# Minibinder mutants against an integron gene cassette protein

The target is an integron gene cassette protein from Burkholderiaceae.

Target sequence: MGREMTHGIESGEYWDAIEGEAVLAVEQGMDASACPYVAGSDEANYWLFTFENFRARPYVEGGGRAARAGQPITACPSGLESSLREAWEQGWRVTNDGEFRRLKDLEIEFRVTGAIRK

Starting binder sequence: MLERFLEAFPEEKRSQAKVLAKMVRKLLKENGFSAEQAAVAGDIVLEDIEEMYREAGERLDNEVMREMFGKIRRRILELSFYKEYEEKLRQ

The predicted pose of the binder on its target:
């Protein structure tokens, strides 16, 4: 029996609790295998999304710093599991491309810029 | 806007759609968007999710959800980079 709770659960409190469980697992240094929900369930996916994003943040930031320093994407540390390597590379690519792509998404730029300026 | 976003999904998928919107909102807060900035950026990301949903054949199975999660993170990082860059230019 897994901890599967499906459709009909619409409370933000329910999903906030799942998020809190995932954050705690990151803080405790656990692996993704600590997920208490049935594999493939919506709850498992939300837990895993939260878990991976909290774990990945330092690596995303590290990739961004490397890009600002002019290091190539191949400067990614060796020995990272694939999800953390992907996070580092994502941070690198967004930072590297962002220095160049300011106007590629003009509509998006306008909408975000408008909110900031006002 | 959340209401318009939810209307893009049949009723049986709206609880999943609400979860996606909550993820977007929390990631924006974690990336330093103010409430006003998050409202604008959130709408952009929710529109991306709607497009991904349609491109996937109006499915929200686990494969689609996992792909969406990665793209949501990337888009929010891009918007965060732009926000910081614009703020730096105004100094």
């Amino acid at each position: 029996m897994g901890r599967e709770m499906t459709h009909g659960i619409e409370s933000g409190e329910y999903w906030d609790a799942i998020e809190g469980e995932a954050v705690l697992a990151v803080e405790q240094g656990m692996d993704a295998s600590a997920c208490p929900y049935v594999a493939g369930s919506d709850e498992a996916n939300y837990w895993l999304f939260t878990f991976e994003n909290f774990r990945a943040r330092p690596y995303v930031e590290g990739g961004g710093r490397a890009a600002r320093a002019g290091q190539p994407i191949t400067a990614c540390p060796s020995g990272l599991e694939s999800s953390l390597r992907e996070a580092w590379e994502q941070g690198w690519r967004v930072t590297n491309d962002g220095e160049f792509r300011r106007l590629k998404d003009l509509e998006i730029e306008f909408r975000v810029t408008g909110a900031i300026r006002k | 806007m959340l209401e318009r976003f939810l209307e893009a999904f049949p009723e049986e998928k709206r609880s999943q759609a609400k979860v996606l919107a909550k993820m977007v909102r929390k990631l924006l807060k974690e990336n330093g968007f103010s409430a006003e900035q998050a409202a604008v950026a959130g709408d952009i990301v929710l529109e991306d999710i709607e497009e991904m949903y349609r491109e996937a054949g109006e499915r929200l199975d686990n494969e689609v959800m996992r792909e969406m999660f990665g793209k949501i993170r990337r888009r929010i990082l891009e918007l965060s980079f732009y926000k910081e860059y614009e703020e730096k230019l105004r100094q």

All structures and binding outcomes here are computer predictions, not measurements.

## Methionine in place of Val19

Q: What does methionine in place of Val19 do in the binder's second helix?

A: The mutant is predicted to bind worse than its parent, the starting design. Valine rests against the target's Trp15 and Tyr46, whereas the mutant cannot be placed reliably on the target. The longer side chain may not fit beside these rings, and valine stays.

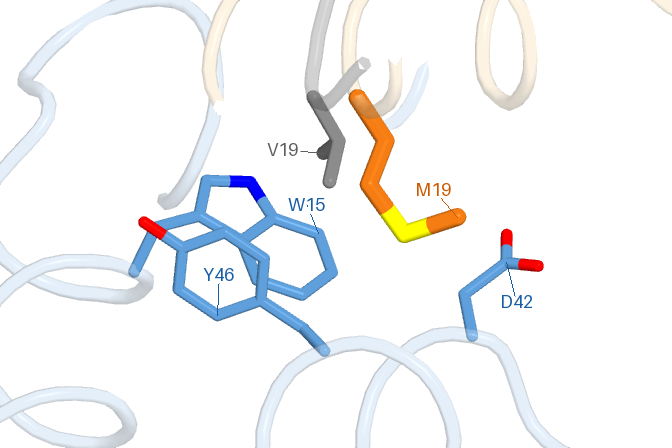
Methionine (orange) in place of Val19 (gray), with target Trp15, Asp42 and Tyr46 in blue. In every panel, a dashed line is a polar contact in that particular model; the text goes by what most predictions agree on, which may be fewer bonds.

## Asparagine in place of Leu77

Q: How does asparagine in place of Leu77, in the binder's fourth helix, fare?

A: Predicted affinity falls sharply, so leucine is kept. It lies against target Val60, Gln90 and Val94, and with asparagine the binding arrangement becomes uncertain. A small polar amide is probably a poor partner for the two hydrophobic valines.

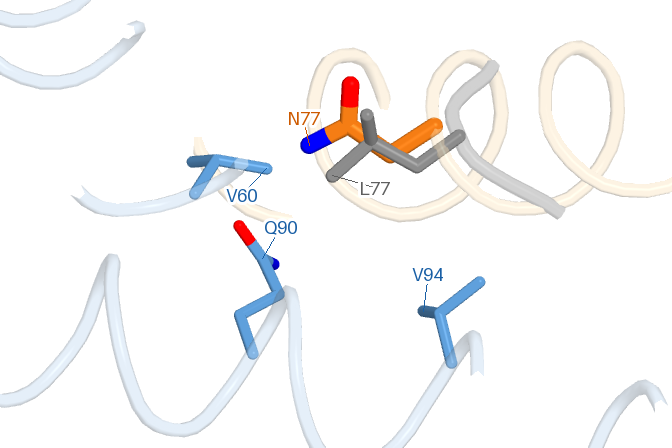
Asparagine in place of Leu77, overlaid on the parent's pose, with target Val60, Gln90 and Val94.

## Valine in place of Met23

Q: What follows from valine in place of Met23 in the second helix?

A: The mutation is predicted to be beneficial, and this mutant becomes the parent. Valine touches target Tyr46 and Phe49, as methionine does, but the binder shifts and its Lys26 now reaches Phe49 too. A compact side chain may let the helix settle more comfortably on the aromatic patch.

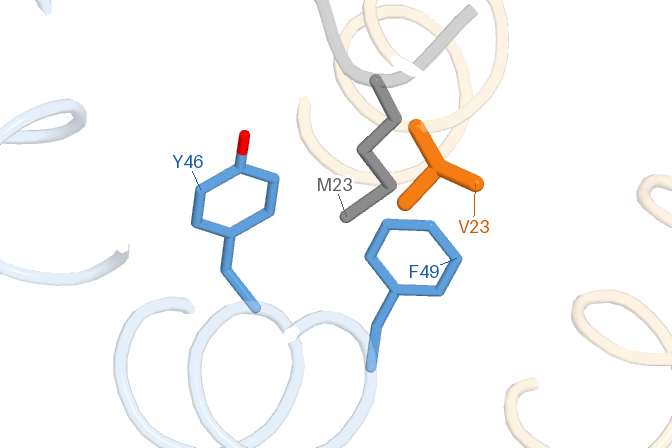
Valine in place of Met23, with target Tyr46 and Phe49.

## Arginine in place of Lys22

Q: What is the effect of arginine in place of Lys22, the neighboring binder residue?

A: It is predicted to be neutral and is not adopted. Arginine keeps lysine's contact with target Trp15, adds Tyr46 and forms a salt bridge with Asp16. Binder Asn62 also gains a hydrogen bond to target Asn45. The contacts do not explain why these additions bring no advantage.

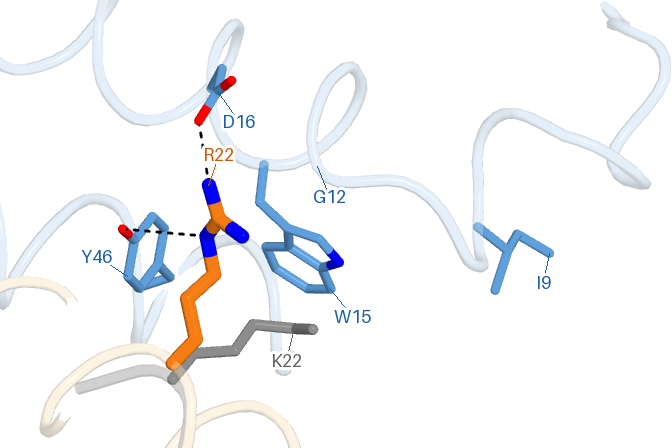
Arginine in place of Lys22, with target residues including Trp15, Asp16 and Tyr46.

## Alanine in place of Glu78

Q: How does the binder respond to alanine in place of Glu78 in its fourth helix?

A: It is predicted to bind far more weakly, and glutamate remains. The parent's side chain leans on target Val94, while the mutant has no dependable placement. Alanine may be too short to supply that packing.

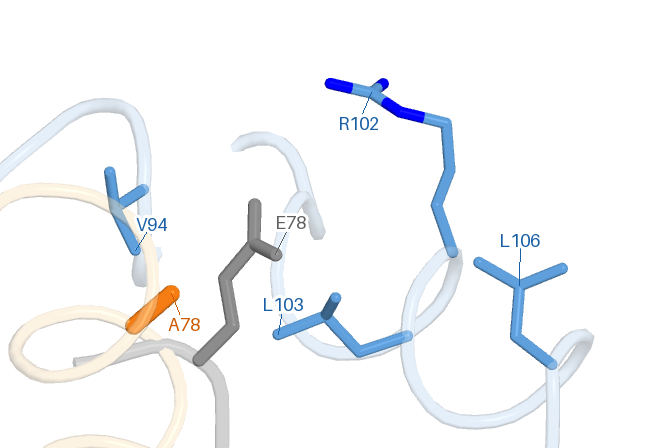
Alanine in place of Glu78, with target Val94, Arg102, Leu103 and Leu106.

## Glutamine in place of Glu30

Q: What happens with glutamine in place of Glu30 in the second helix?

A: The calculation disfavors it, so the parent stands. Glutamate forms a salt bridge with target Arg57 and a hydrogen bond to Asn53, but sits near the like charge of Glu19. Glutamine hydrogen-bonds to both Glu19 and Asn53 yet gives up the bridge, and binder Lys26 loses target Phe49. The pairing with Arg57 seems to outweigh the nearby repulsion.

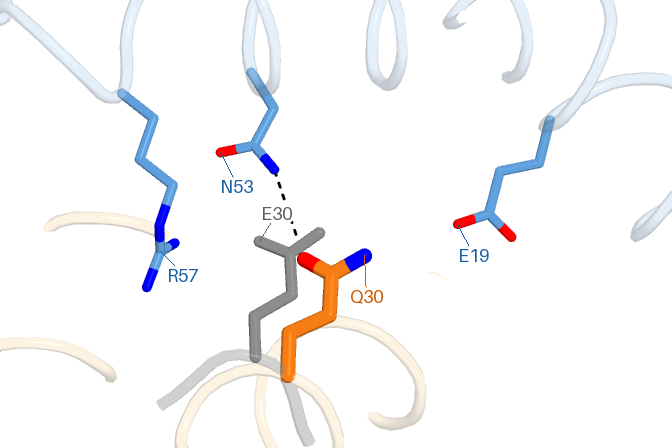
Glutamine in place of Glu30, with target Glu19, Asn53 and Arg57.

## Proline in place of Gly70

Q: What does proline in place of Gly70 do in the fourth helix?

A: Predicted affinity rises, and proline joins Val23 in the parent. The backbone hydrogen bond to target Gln90 survives, the new ring meets target Glu86, and binder Arg73 gains contact with target Ala87. Proline often disrupts helices, but here its added surface, and perhaps its rigidity, appear to help.

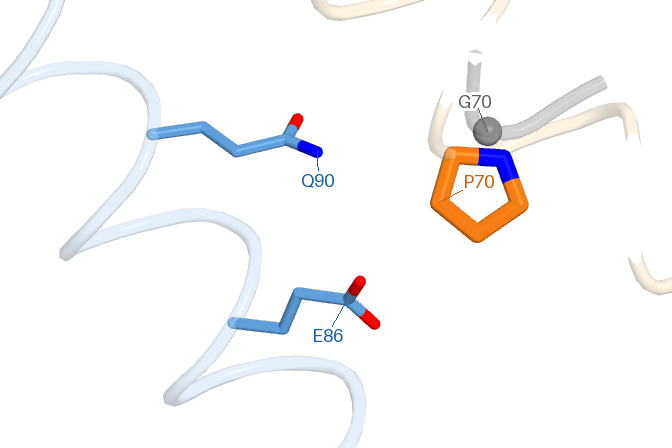
Proline in place of Gly70, with target Glu86 and Gln90.

## Valine in place of Gln16

Q: How does valine in place of Gln16, in the second helix, compare with the parent?

A: It is predicted to be strongly deleterious and is dropped. Glutamine only grazes target Asp42, yet the mutant yields no trustworthy complex. So faint a contact does not account for so large a loss.

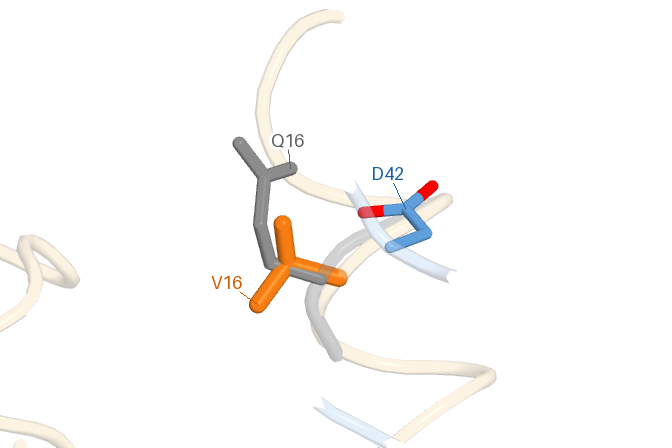
Valine in place of Gln16, overlaid on the parent's pose, with target Asp42.

## Asparagine in place of Gln16

Q: And what of asparagine in place of Gln16?

A: This mutant is predicted to bind worse, and glutamine stays. Asparagine brushes target Gly40 and Asn45 as well as Asp42. Elsewhere, binder Ile44 picks up target Thr113, while binder Lys26 loses its packing against target Glu19. Both asparagine and valine generally suit helices less well than glutamine, so this position may matter through the binder's own shape.

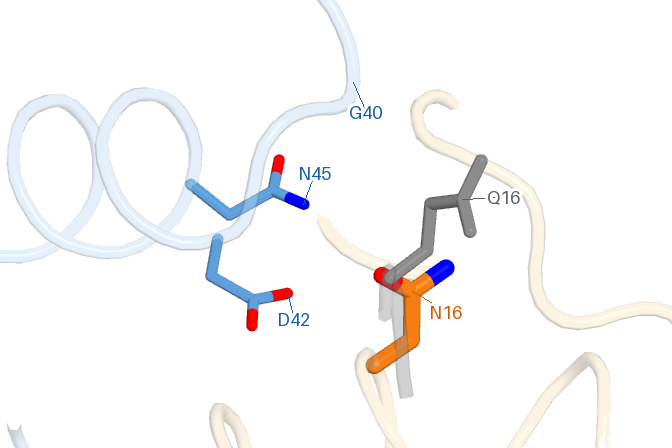
Asparagine in place of Gln16, with target Gly40, Asp42 and Asn45.

## Arginine in place of Lys22, with Pro70 present

Q: What does arginine in place of Lys22 do now that the parent carries Pro70?

A: Predicted affinity again holds about level, and lysine is retained. Both side chains lie against target Trp15 and Tyr46, and arginine adds the salt bridge to Asp16. The cost of drawing those charges away from water may cancel their attraction.

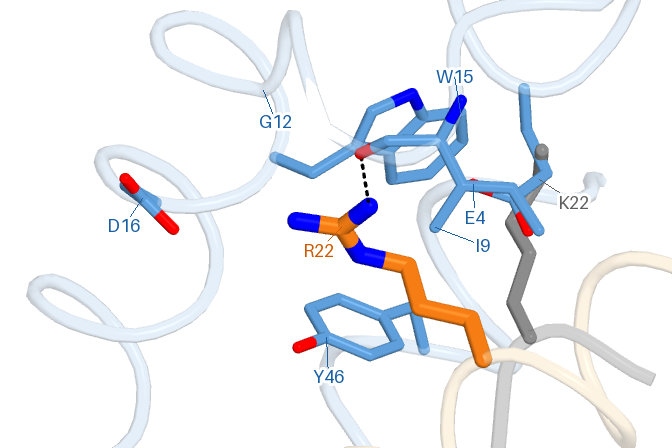
Arginine in place of Lys22, with target residues including Glu4, Trp15, Asp16 and Tyr46.

## Glycine in place of Phe81

Q: What comes of glycine in place of Phe81 in the fourth helix?

A: The calculation strongly disfavors it, so phenylalanine is kept. The ring covers target Thr95 and Gly98, whereas glycine scarcely reaches Val94. Binder Ile44 and Leu79 gain contact with target Ile108, but binder Pro70 loses target Glu86. The cause could be glycine's tendency to loosen a helix and need not be the missing ring.

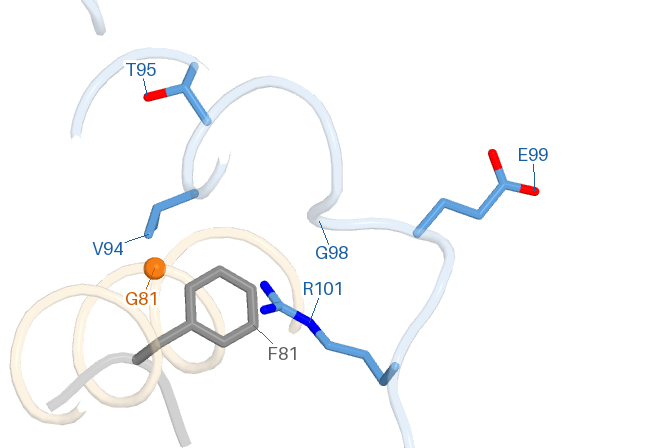
Glycine in place of Phe81, with target residues including Val94, Thr95 and Gly98.

## Leucine in place of Lys26

Q: How does leucine in place of Lys26, in the second helix, fare?

A: The mutant is predicted to bind more tightly and becomes the parent, retaining Val23 and Pro70. Leucine gives up lysine's salt bridge with target Glu19 but still touches that residue and adds Thr50 and Phe54. The binder shifts, so that its Glu30 meets target Phe54 and moves clear of target Glu19. Hydrophobic packing and reduced repulsion may both contribute.

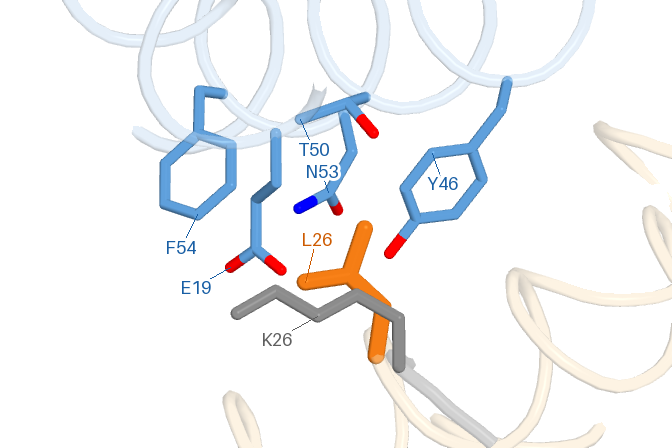
Leucine in place of Lys26, with target residues including Glu19, Thr50 and Phe54.

## Serine in place of Asn62

Q: What is the effect of serine in place of Asn62 in the fourth helix?

A: The mutation is predicted to be neutral, and asparagine stays. Serine loses the contact with Gly40, in a target loop, but preserves the hydrogen bond to target Asn45, which may be the more useful interaction.

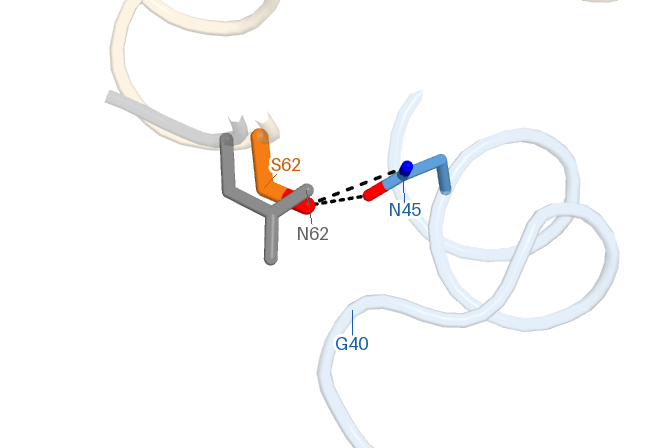
Serine in place of Asn62, with target Gly40 and Asn45.

## Glutamine in place of Glu86

Q: What happens with glutamine in place of the binder's Glu86, late in the fourth helix?

A: Predicted binding is about the same, leaving the parent as it is. Glutamate skims target Val112, and glutamine makes equally light contact with target Glu107 and Ile116. Although binder Asn31 gains a hydrogen bond to target Arg57, the mutated position itself appears peripheral.

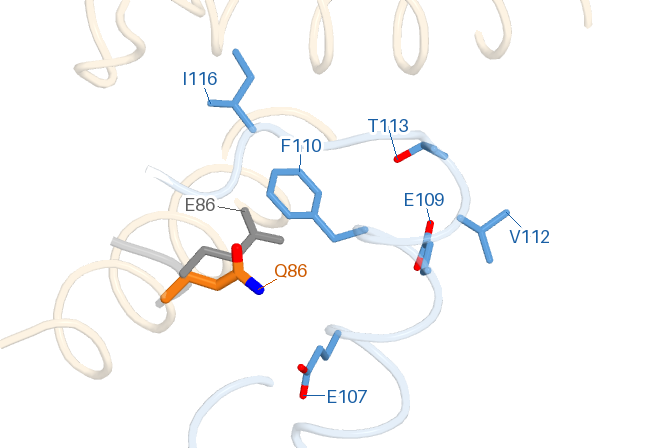
Glutamine in place of binder Glu86, with target residues including Glu107, Val112 and Ile116.

## Alanine in place of Phe81

Q: How does the binder respond to alanine in place of Phe81?

A: The calculation has no clear preference, so phenylalanine remains. Alanine trades the ring's packing against target Thr95 and Gly98 for glancing contact with Val94 and Leu103. As the binder shifts, its Arg74 loses a salt bridge with target Asp97, and its Glu78 leaves target Val94 and nears the like charge of Glu99.

These contacts do not explain the tolerance. Alanine supports helices much better than glycine, which suggests that backbone stability matters more than the ring, although the two mutants have different parents.

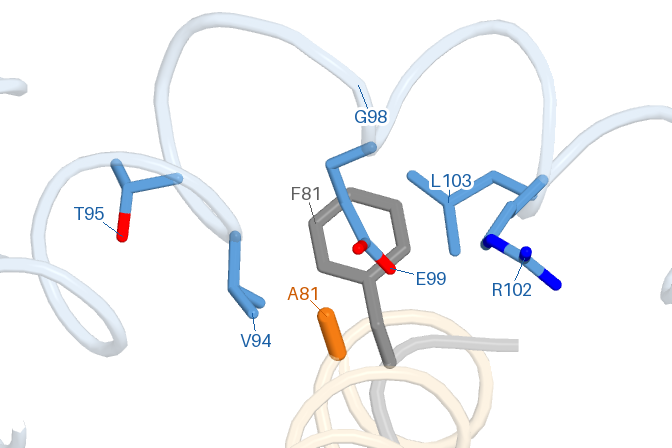
Alanine in place of Phe81, with target residues including Val94, Thr95, Gly98 and Leu103.

## Alanine in place of Tyr82

Q: What does alanine in place of Tyr82, next along the same helix, do?

A: Predicted affinity is essentially unchanged, and the mutation is not carried forward. Tyrosine rests on target Ile108, while alanine makes no lasting contact, and the bridge from binder Arg74 to target Asp97 disappears. Neither interaction seems essential in this parent.

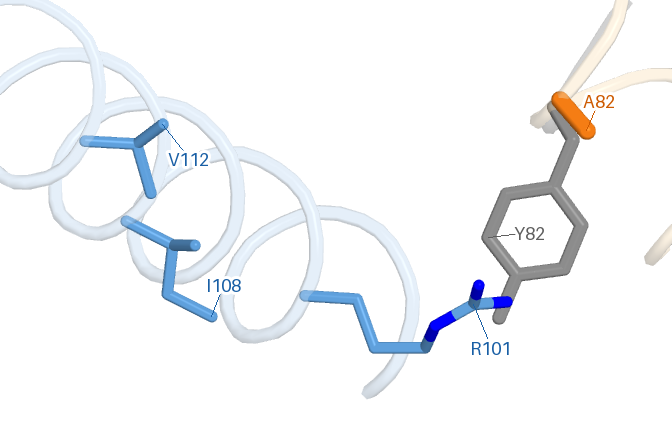
Alanine in place of Tyr82, with target Arg101, Ile108 and Val112.

## Arginine in place of Glu78

Q: What follows from arginine in place of Glu78, a charge reversal in the fourth helix?

A: The mutant is predicted to bind more weakly, so glutamate is kept. Arginine maintains contact with target Val94 and pairs with Asp97, but it approaches the positive Arg101, and binder Arg74 loses its own bridge to Asp97. Taken with the alanine mutant, this suggests that the position needs reach toward Val94 without a positive charge.

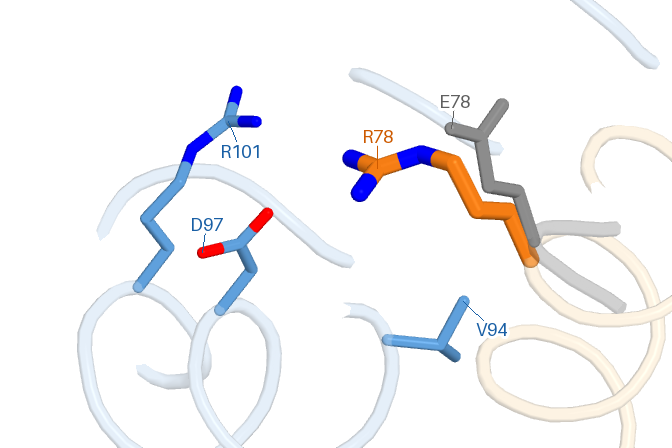
Arginine in place of Glu78, with target Val94, Asp97 and Arg101.

## Val23, Leu26 and Pro70 together

The best design has valine in place of Met23, leucine in place of Lys26 and proline in place of Gly70. It is predicted to bind far better than the start, and its interface is modelled with confidence.

Final binder sequence: MLERFLEAFPEEKRSQAKVLAKVVRLLLKENGFSAEQAAVAGDIVLEDIEEMYREAGERLDNEVMREMFPKIRRRILELSFYKEYEEKLRQ

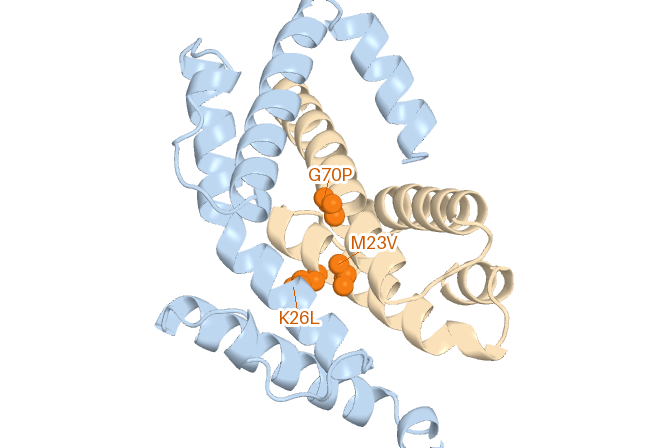
The whole final complex, with the target in pale blue, the binder in pale orange and the side chains that differ from the start as orange spheres.

## What this target wants from a binder

Along the binder's second helix, the predictions favor modestly sized hydrophobic side chains against the target's aromatic surface: Val19 on Tyr46, Val23 on Tyr46 and Phe49, and Leu26 on Thr50 and Phe54. They also favor a negative charge at binder position 30, opposite target Arg57, and glutamine at 16.

Along the fourth helix, they favor Pro70 against target Glu86, a hydrophobic Leu77 against target Val60 and Val94, and Glu78 reaching that same Val94. Binder position 81 accepts phenylalanine or alanine, and positions 22, 62, 82 and 86 tolerate the mutations tried.

The predictions argue against methionine at binder positions 19 and 23, valine or asparagine at 16, glutamine at 30, asparagine at 77, alanine or arginine at 78, and glycine at 81. Overall, they favor well-fitted packing over additional salt bridges.